Biochemist: The target is a cyclic nucleotide-binding domain-containing protein from the FCB group of bacteria: MFQRLLPRRSLEILKICRPRSFSDREVLFEFGHKSTEMHILLSGALGVNATDGTRIAELFPITSVGEMGVIAGEPRTATVVAHNRASVFDLSKIKLEVLLKKYPDIGFLIYRNVIGLLSERLNNTN

The starting binder is a nanobody, numbered sequentially along its chain: QVQLQESGGGLVQAGGSLRLSCAASGSISSDAIVGWYRQAPGKQREFVAISYLGDSLYAGSVKGRFTISRDNAKNTVYLQMNSLEPEDTAVYYCNVIQSRSAYWGQGTQVTVSA

Computed backbone of the complex, before any changes:
């Protein structure tokens, strides 16, 4: 039932990514700022903080962060900070938008993955 | 847990060739994403080559000169670098993504003299 990306699609995403490292406690992005890129966490961990500084989530490899703001065109909804040295792939909003015009199926898979993750989080709070 | 060790770097004259190796301490899955990245002094680490499920992509600056490959029996990823230019001088890093984890090597220096 569920369609997986063709290997070429996965390579096209990775081709436009840029590897970056963040030191322990370095901020990836802050609440309310423009969403100009998303990240794929490859190693280390990320903390997700609410506006009051409360830790609301911790992310472990391999996962995405910041994709909703980039895709939906919304400001950052949380502050994200690296725990330990974190290694990520950065994917710019502009490059992603160009890619999604060429391969709309990537956009549908990203949306479906995000919806699935949110469903899991809601179920786990029950 | 997979540890990666690059080797095969060194000093080479422009126009020369090198083959980089990336030996893994454990199995590299047939569906692993494998790649090579490089970082020149004062620059950010940049994409060179990636391979997934029998397909490969290259940075425009190396296309036609570099070839990524793997030998599953040896748990090793390779980068064949031909027609080397001084602009290829960098530390080259191996990357393997499999089983919800990403692994990086420590890097190997490639220096191309004019």
């Amino acid at each position: 039932m569920f369609q997986r990306l063709l290997p070429r699609r996965s390579l096209e995403i990775l081709k436009i990514c840029r590897p970056r490292s963040f030191s322990d406690r370095e901020v990836l992005f802050e609440f309310g700022h423009k969403s100009t890129e998303m990240h794929i966490l490859l190693s280390g961990a990320l903390g997700v903080n609410a506006t009051d500084g409360t830790r609301i989530a911790e992310l472990f490899p391999i996962t995405s962060v910041g994709e909703m703001g980039v895709i939906a065109g919304e400001p950052r909804t949380a502050t994200v900070v690296a725990h330990n040295r974190a290694s990520v792939f950065d994917l710019s909003k502009i490059k992603l938008e160009v890619l999604l015009k060429k391969y709309p199926d990537i956009g549908f898979l990203i949306y479906r993955n995000v919806i699935g993750l949110l469903s899991e989080r809601l179920n786990n709070t029950n | 847990q997979v540890q990666l060790q690059e080797s095969g770097g060194g000093l080479v004259q422009a126009g020369g060739s090198l083959r980089l190796s990336c030996a893994a301490s454990g199995s590299i899955s047939s569906d692993a994403i494998v790649g090579w990245y490089r970082q020149a002094p004062g620059k950010q680490r940049e994409f060179v080559a990636i391979s997934y499920l029998g397909d490969s992509l290259y940075a425009g600056s190396v296309k036609g000169r570099f070839t990524i490959s793997r030998d599953n029996a040896k748990n090793t990823v390779y980068l064949q670098m031909n027609s080397l230019e001084p602009e290829d001088t960098a530390v080259y890093y191996c990357n393997v993504i499999q089983s919800r984890s990403a692994y990086w090597g420590q890097g190997t220096q490639v220096t191309v003299s004019a």

Where do they meet?

Structural biologist: The nanobody's CDR2 lies along a target helix bearing Pro7, Arg8, Leu11, Leu14 and Lys15. Its framework covers the target's strand residues Arg18, Pro19 and Phe89, while CDR3 reaches the target's Leu42 and Ile62. Every structure and outcome here is a computed prediction, plausible but untested by experiment.

Biochemist: What does the first round, Tyr52Phe + Asp55Glu in CDR2, do?

Structural biologist: It is expected to hurt. In the parent, our best design so far, Tyr52 rests on the target's Pro7, Ser10 and Leu11, and Asp55 forms a salt bridge with its Arg8. Removing a hydroxyl and lengthening the acid leaves no reliable pose, and either could be responsible.

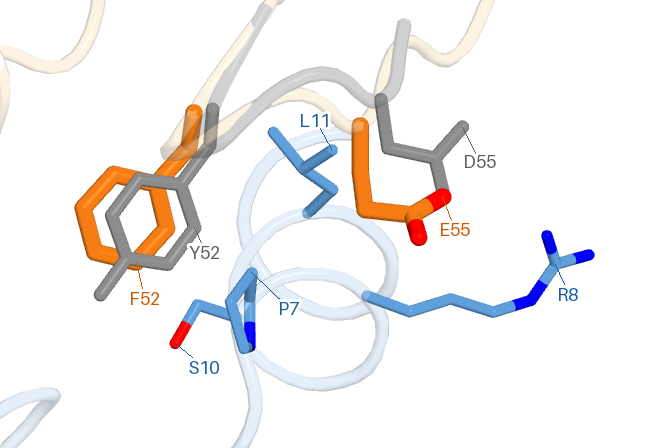
Tyr52Phe + Asp55Glu near target Pro7, Arg8, Ser10 and Leu11, with old side chains gray, new ones orange and target residues blue. These views use one predicted model apiece and draw its polar contacts as dashes; the text goes by what most predictions agree on, which may be fewer bonds.

Biochemist: And Tyr52Phe alone?

Structural biologist: It underperforms in silico, again without a dependable pose. The ring survives, so the hydroxyl seems to matter in this parent, although no hydrogen bond to the target explains why.

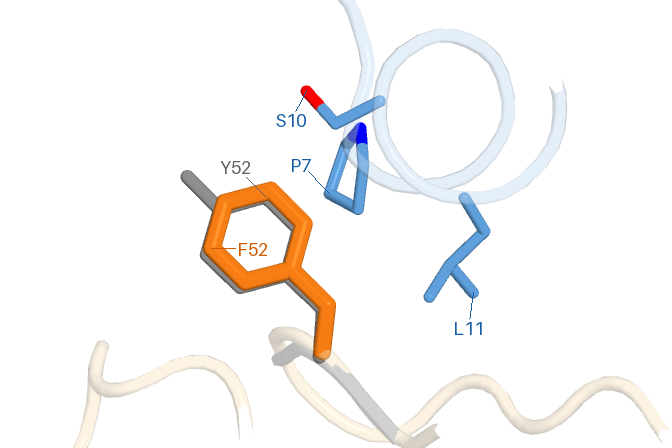
Tyr52Phe overlaid on the parent's pose, by target Pro7, Ser10 and Leu11.

Biochemist: What about Ile50Gln + Ile97His?

Structural biologist: That comes out behind in the prediction, with its placement uncertain. CDR2's Ile50 packs against target Leu11 and Leu14, and CDR3's Ile97 against Phe89. More polar side chains may suit these greasy surfaces poorly.

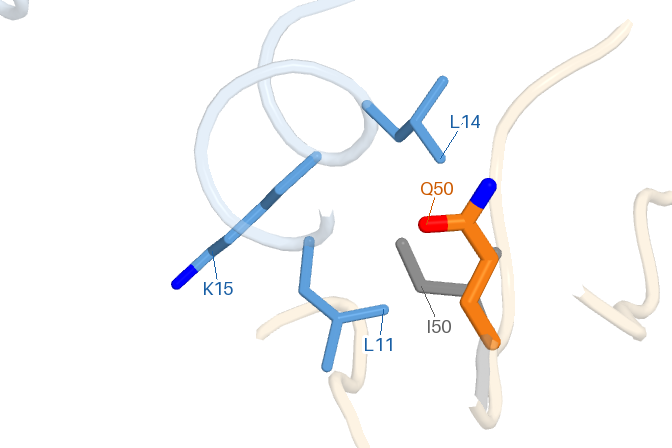
Ile50Gln overlaid on the parent's pose, by target Leu11, Leu14 and Lys15.

Biochemist: Ile97Pro + Ser101Tyr, both in CDR3?

Structural biologist: The pair is predicted to impair binding, and no clear pose emerges. Proline restricts the backbone where isoleucine met the target's Phe89, while tyrosine adds bulk where serine only grazed its Ile62. Either might disturb the loop.

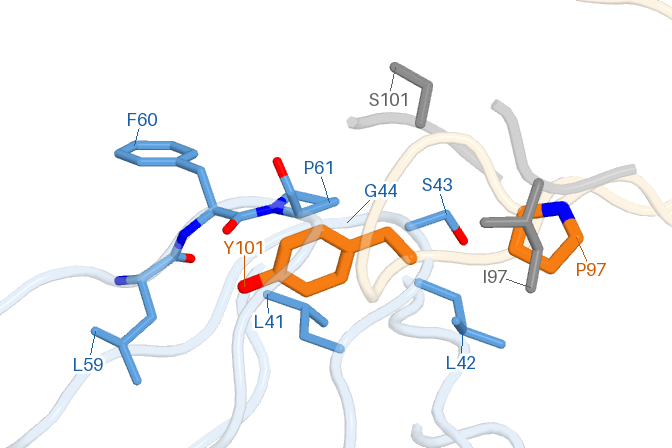
Ile97Pro + Ser101Tyr overlaid on the parent's pose, near target Leu42, Phe60 and Pro61.

Biochemist: How does Leu53His + Asn95Gly fare?

Structural biologist: It underperforms in silico and cannot be placed reliably. CDR2's Leu53 leans on target Pro7, and Asn95, at the base of CDR3, brushes Phe89. Histidine may fit less well, or glycine may loosen the loop.

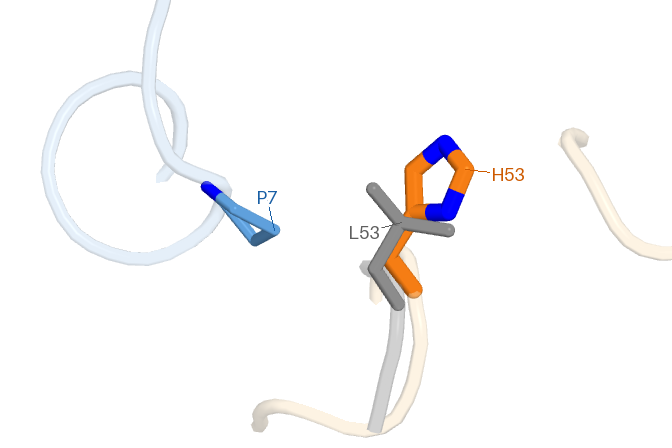
Leu53His beside target Pro7.

Biochemist: And Leu53Glu + Arg100Gly?

Structural biologist: This is expected to hurt, with no settled pose. An acid replaces the leucine against target Pro7. CDR3's Arg100 makes a backbone-to-backbone hydrogen bond with target Ile62, which glycine could keep, though perhaps with too much flexibility.

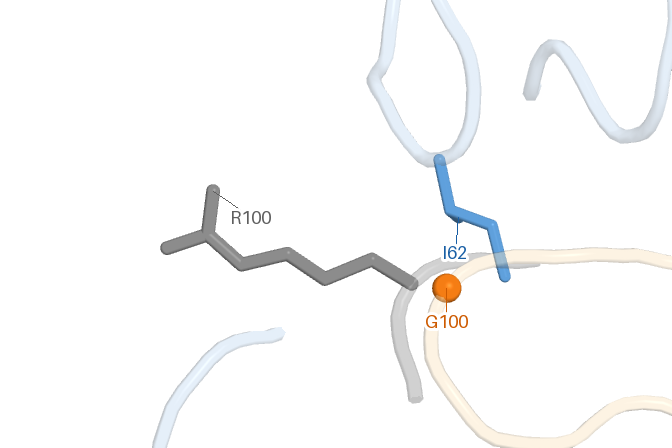
Arg100Gly beside target Ile62.

Biochemist: What happens with Ser99Thr + Arg100Asn in CDR3?

Structural biologist: It comes out ahead in the prediction and becomes the parent. Neither serine nor threonine at 99 holds a steady target contact, and Asn100 trades the backbone hydrogen bond for a light touch on target Pro61 and Ile62. The contacts don't explain the gain, but that bond appears dispensable.

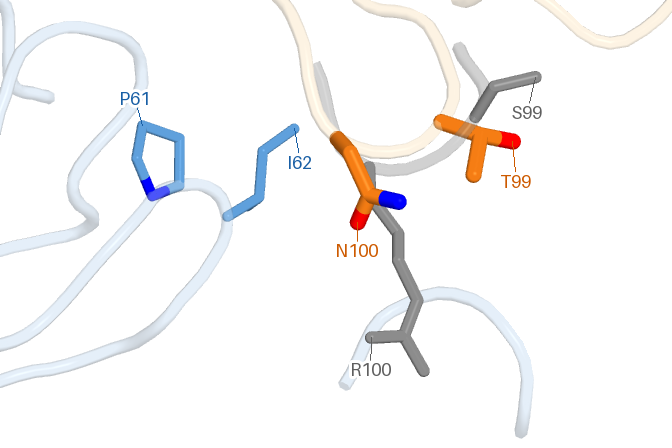
Ser99Thr + Arg100Asn near target Pro61 and Ile62.

Biochemist: Leu57Trp + Asn100Tyr?

Structural biologist: That is predicted to impair binding severely. CDR2's Leu57 nestles among target Arg8, Leu11, Glu12 and Lys15, whereas Asn100 only skims Pro61 and Ile62. With large rings at both positions the pose becomes uncertain, possibly through crowding.

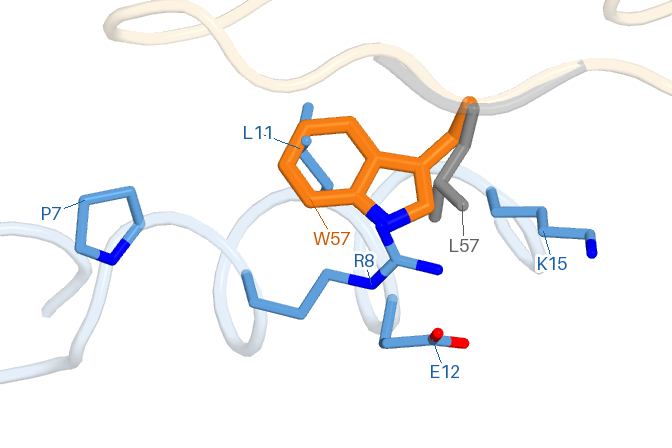
Leu57Trp overlaid on the parent's pose, by target Arg8, Leu11, Glu12 and Lys15.

Biochemist: What does Tyr52Phe do in this parent?

Structural biologist: It underperforms badly in silico. Tyrosine still sits against target Pro7, Ser10 and Leu11, and phenylalanine again gives no trustworthy pose, so the altered CDR3 has not made the hydroxyl expendable.

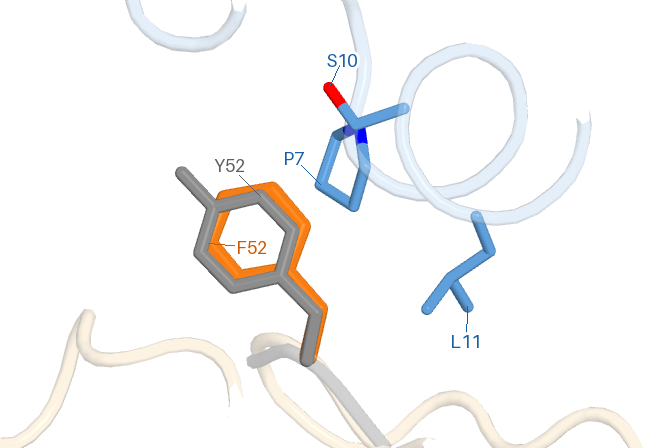
Tyr52Phe by target Pro7, Ser10 and Leu11.

Biochemist: And Ser101Gln?

Structural biologist: It is expected to hurt. Like serine, glutamine only grazes target Ile62. The longer side chain gains nothing, though the contacts show no clear cause for the loss.

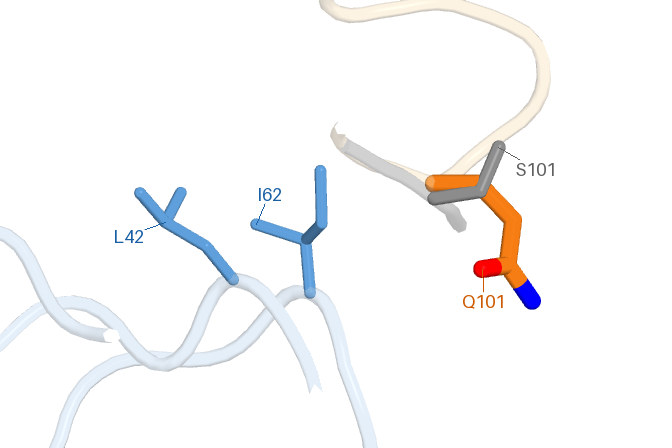
Ser101Gln near target Leu42 and Ile62.

Biochemist: How about Leu53Pro + Leu57Ile?

Structural biologist: It comes out far behind in the prediction, without a credible pose. Both leucines lay against the target helix, one on Pro7 and the other around Leu11. Proline could distort CDR2, or isoleucine's branching could alter the fit.

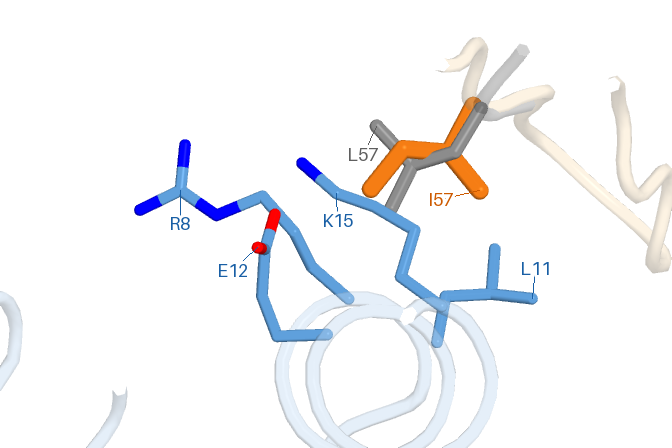
Leu57Ile by target Arg8, Leu11, Glu12 and Lys15.

Biochemist: Then Leu53Arg + Leu57Ile?

Structural biologist: This pair is predicted to improve binding and is carried forward. Arg53 keeps the contact with target Pro7, plausibly through its hydrocarbon stem. Ile57 retains the target's Leu11 and Lys15 but loses Arg8 and Glu12, and the binder's Asp55 gives up its salt bridge. Only position 53 differs from the previous round, which implicates proline there, but neither substitution can claim this gain alone.

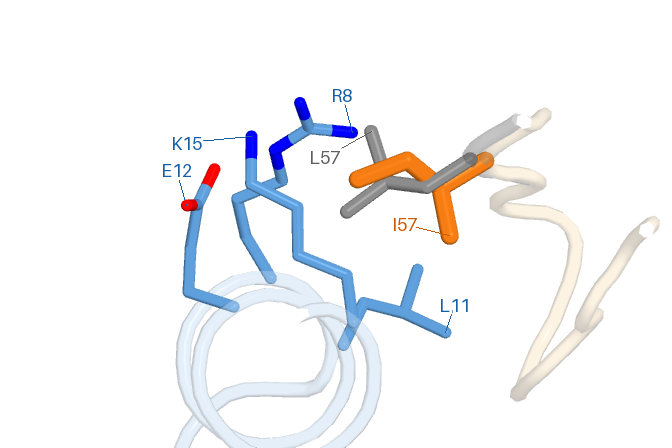
Leu57Ile, paired here with Leu53Arg, by target Arg8, Leu11, Glu12 and Lys15.

Biochemist: Ser51Phe + Ser101Gln?

Structural biologist: That is expected to hurt considerably. CDR2's Ser51 brushed target Leu11, but phenylalanine finds no steady contact, and Gln101 skims Leu42 and Ile62 as serine did. The salt bridge from Asp55 to target Arg8 returns, so it is evidently no guarantee of a better prediction.

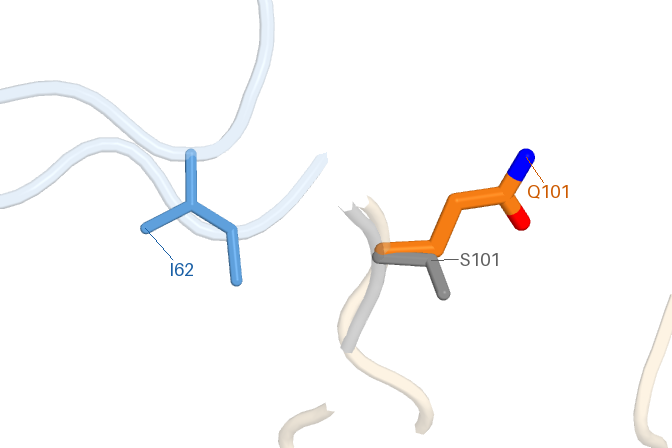
Ser101Gln near target Ile62.

Biochemist: What about Arg53Gly + Asn95Asp?

Structural biologist: It underperforms heavily in silico, leaving the pose unresolved. Glycine removes the side chain that covered target Pro7, and aspartate puts a charge near the hydrophobic Phe89. Either could be costly.

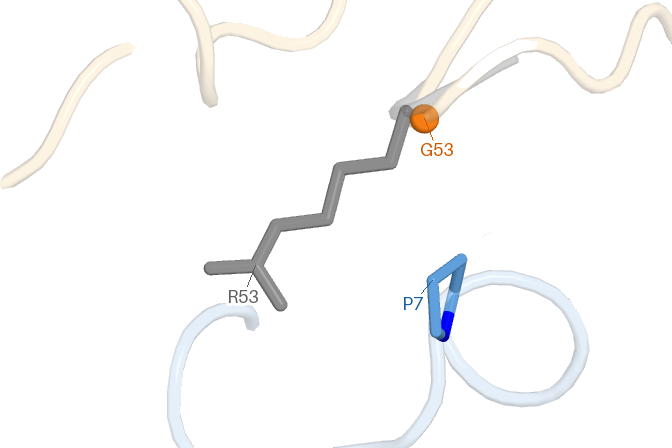
Arg53Gly overlaid on the parent's pose, by target Pro7.

Biochemist: And Ser101Gln by itself in this parent?

Structural biologist: It comes out far behind in the prediction, so it needs no help from Ser51Phe to do damage. Serine lightly touched target Leu42 and Ile62, and glutamine keeps only Ile62. That small difference hardly explains so large a drop.

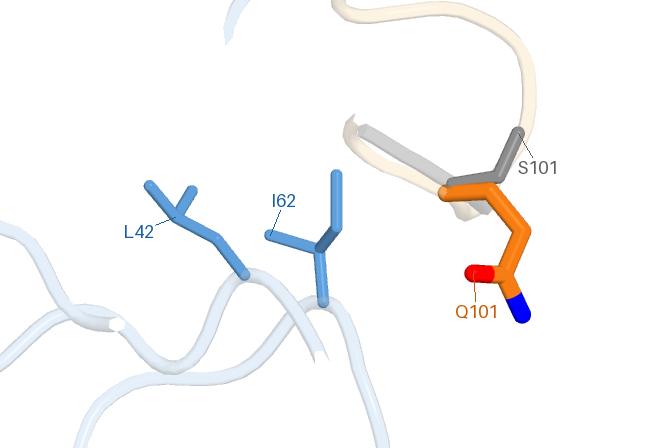
Ser101Gln near target Leu42 and Ile62.

Biochemist: Thr99Arg?

Structural biologist: This substitution is predicted to impair binding sharply. In the current parent Thr99 brushes target Gln3 and Ile62, while arginine holds no steady contact. A long, charged side chain may be a poor match for this part of CDR3.

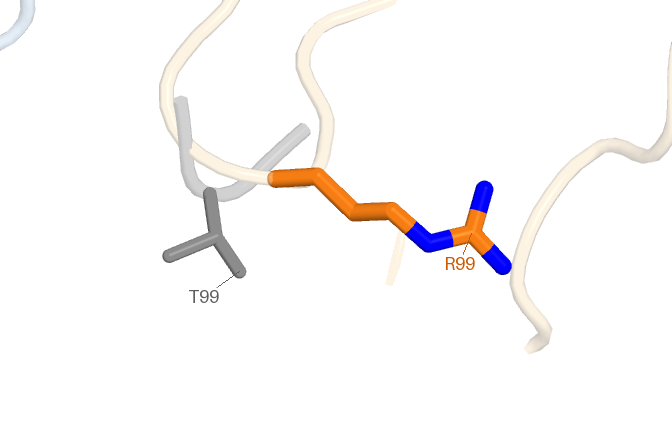
Thr99Arg with the parent laid onto the new pose, and no target residue close enough to draw.

Biochemist: Asn100Trp + Ala102Leu?

Structural biologist: It is expected to hurt a great deal, and no convincing pose remains. Asn100 sits at the edge of target Pro61 and Ile62, and CDR3's Ala102 already packs against Leu42. Enlarging both may demand more room than there is.

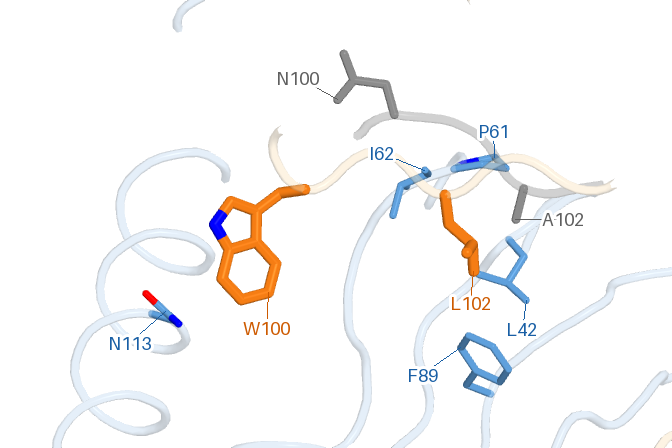
Asn100Trp + Ala102Leu near target Leu42, Pro61, Ile62 and Phe89.

Biochemist: What does Ile50Ala do?

Structural biologist: It outperforms the parent in silico and replaces it. Isoleucine packed against target Leu11 and Leu14, whereas alanine just grazes Leu11. However, the binder's Ile97 now reaches Leu14, and its Ile57 gains Glu12. Trimming this side chain seems to let other residues settle against the helix.

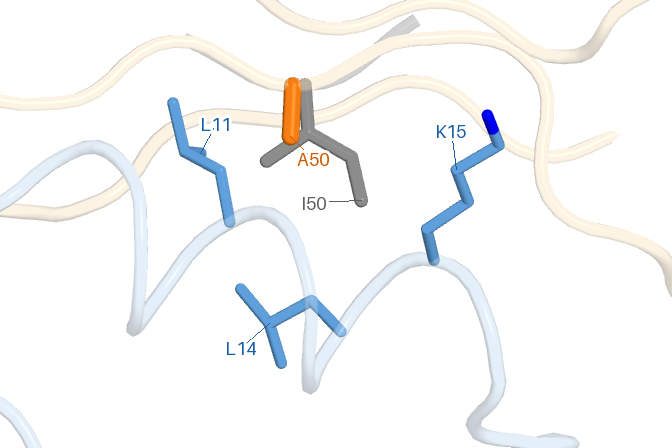
Ile50Ala by target Leu11, Leu14 and Lys15.

Biochemist: And Tyr52Phe + Ser101Gln?

Structural biologist: The pair comes out about level in the prediction, so the parent stays. Phe52 keeps tyrosine's contacts and adds target Gln3, whose backbone now hydrogen-bonds with the binder's Arg53. Gln101 brushes Leu42 as well as Ile62. Each substitution did harm alone in earlier parents, so their cost appears to depend on context.

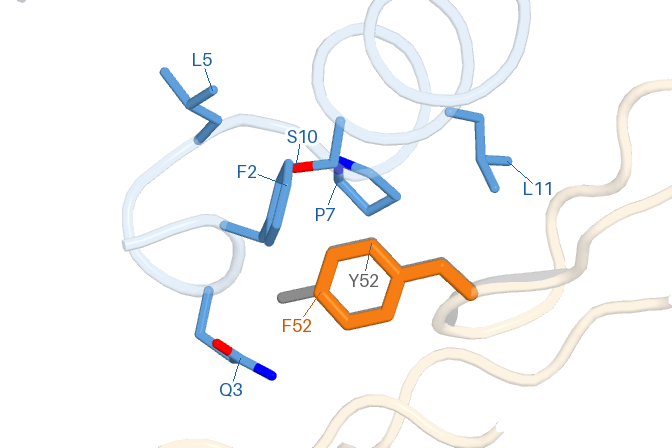
Tyr52Phe by target Gln3, Pro7, Ser10 and Leu11.

Biochemist: Which design is best overall?

Structural biologist: The one carrying Ile50Ala + Leu53Arg + Leu57Ile + Ser99Thr + Arg100Asn. It comes out far ahead of the start in the prediction, with a confidently modelled interface. Its sequence is: QVQLQESGGGLVQAGGSLRLSCAASGSISSDAIVGWYRQAPGKQREFVAASYRGDSIYAGSVKGRFTISRDNAKNTVYLQMNSLEPEDTAVYYCNVIQTNSAYWGQGTQVTVSA

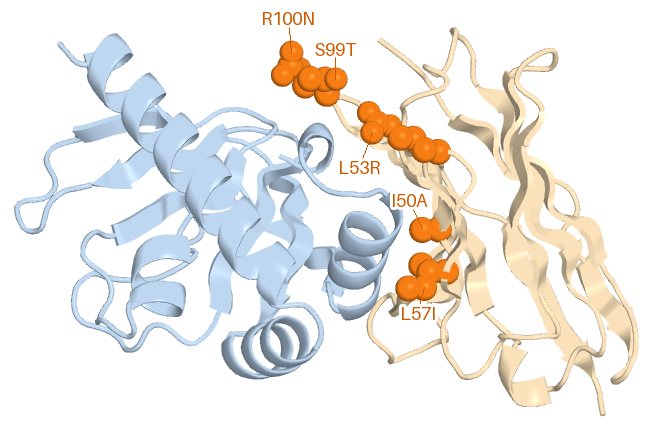
The final complex, with the target pale blue, the binder pale orange and side chains that differ from the start as orange spheres.

Biochemist: So what does this target want from a binder?

Structural biologist: The predictions favor mostly nonpolar packing on two surfaces. On the target helix, the binder's Tyr52 covers Pro7, Ser10 and Leu11, with tyrosine the more dependable ring. Arg53 rests on Pro7, and the aliphatic Ile57 on Leu11, Glu12 and Lys15. The binder's Ile33, Phe47 and Ile97 share the target's Leu14, helped by a small alanine at 50. The salt bridge to target Arg8 is optional, and the binder's Ser56 backbone hydrogen-bonds to that residue in the final model.

On the strands, the binder's aromatic Tyr37 and Trp104 cover target Pro19 and Phe89, with hydrogen bonds from Trp104 to target Ser87 and from Gln44 to target Arg18. These framework residues are never varied, so their role rests on contacts alone.

Near the target's Leu42 and Ile62, the predictions favor compact residues at binder positions 99 to 102. They argue against added bulk there or at 57, proline or glycine at 53, and replacing the hydrophobic Ile97, though most of those warnings come from paired substitutions.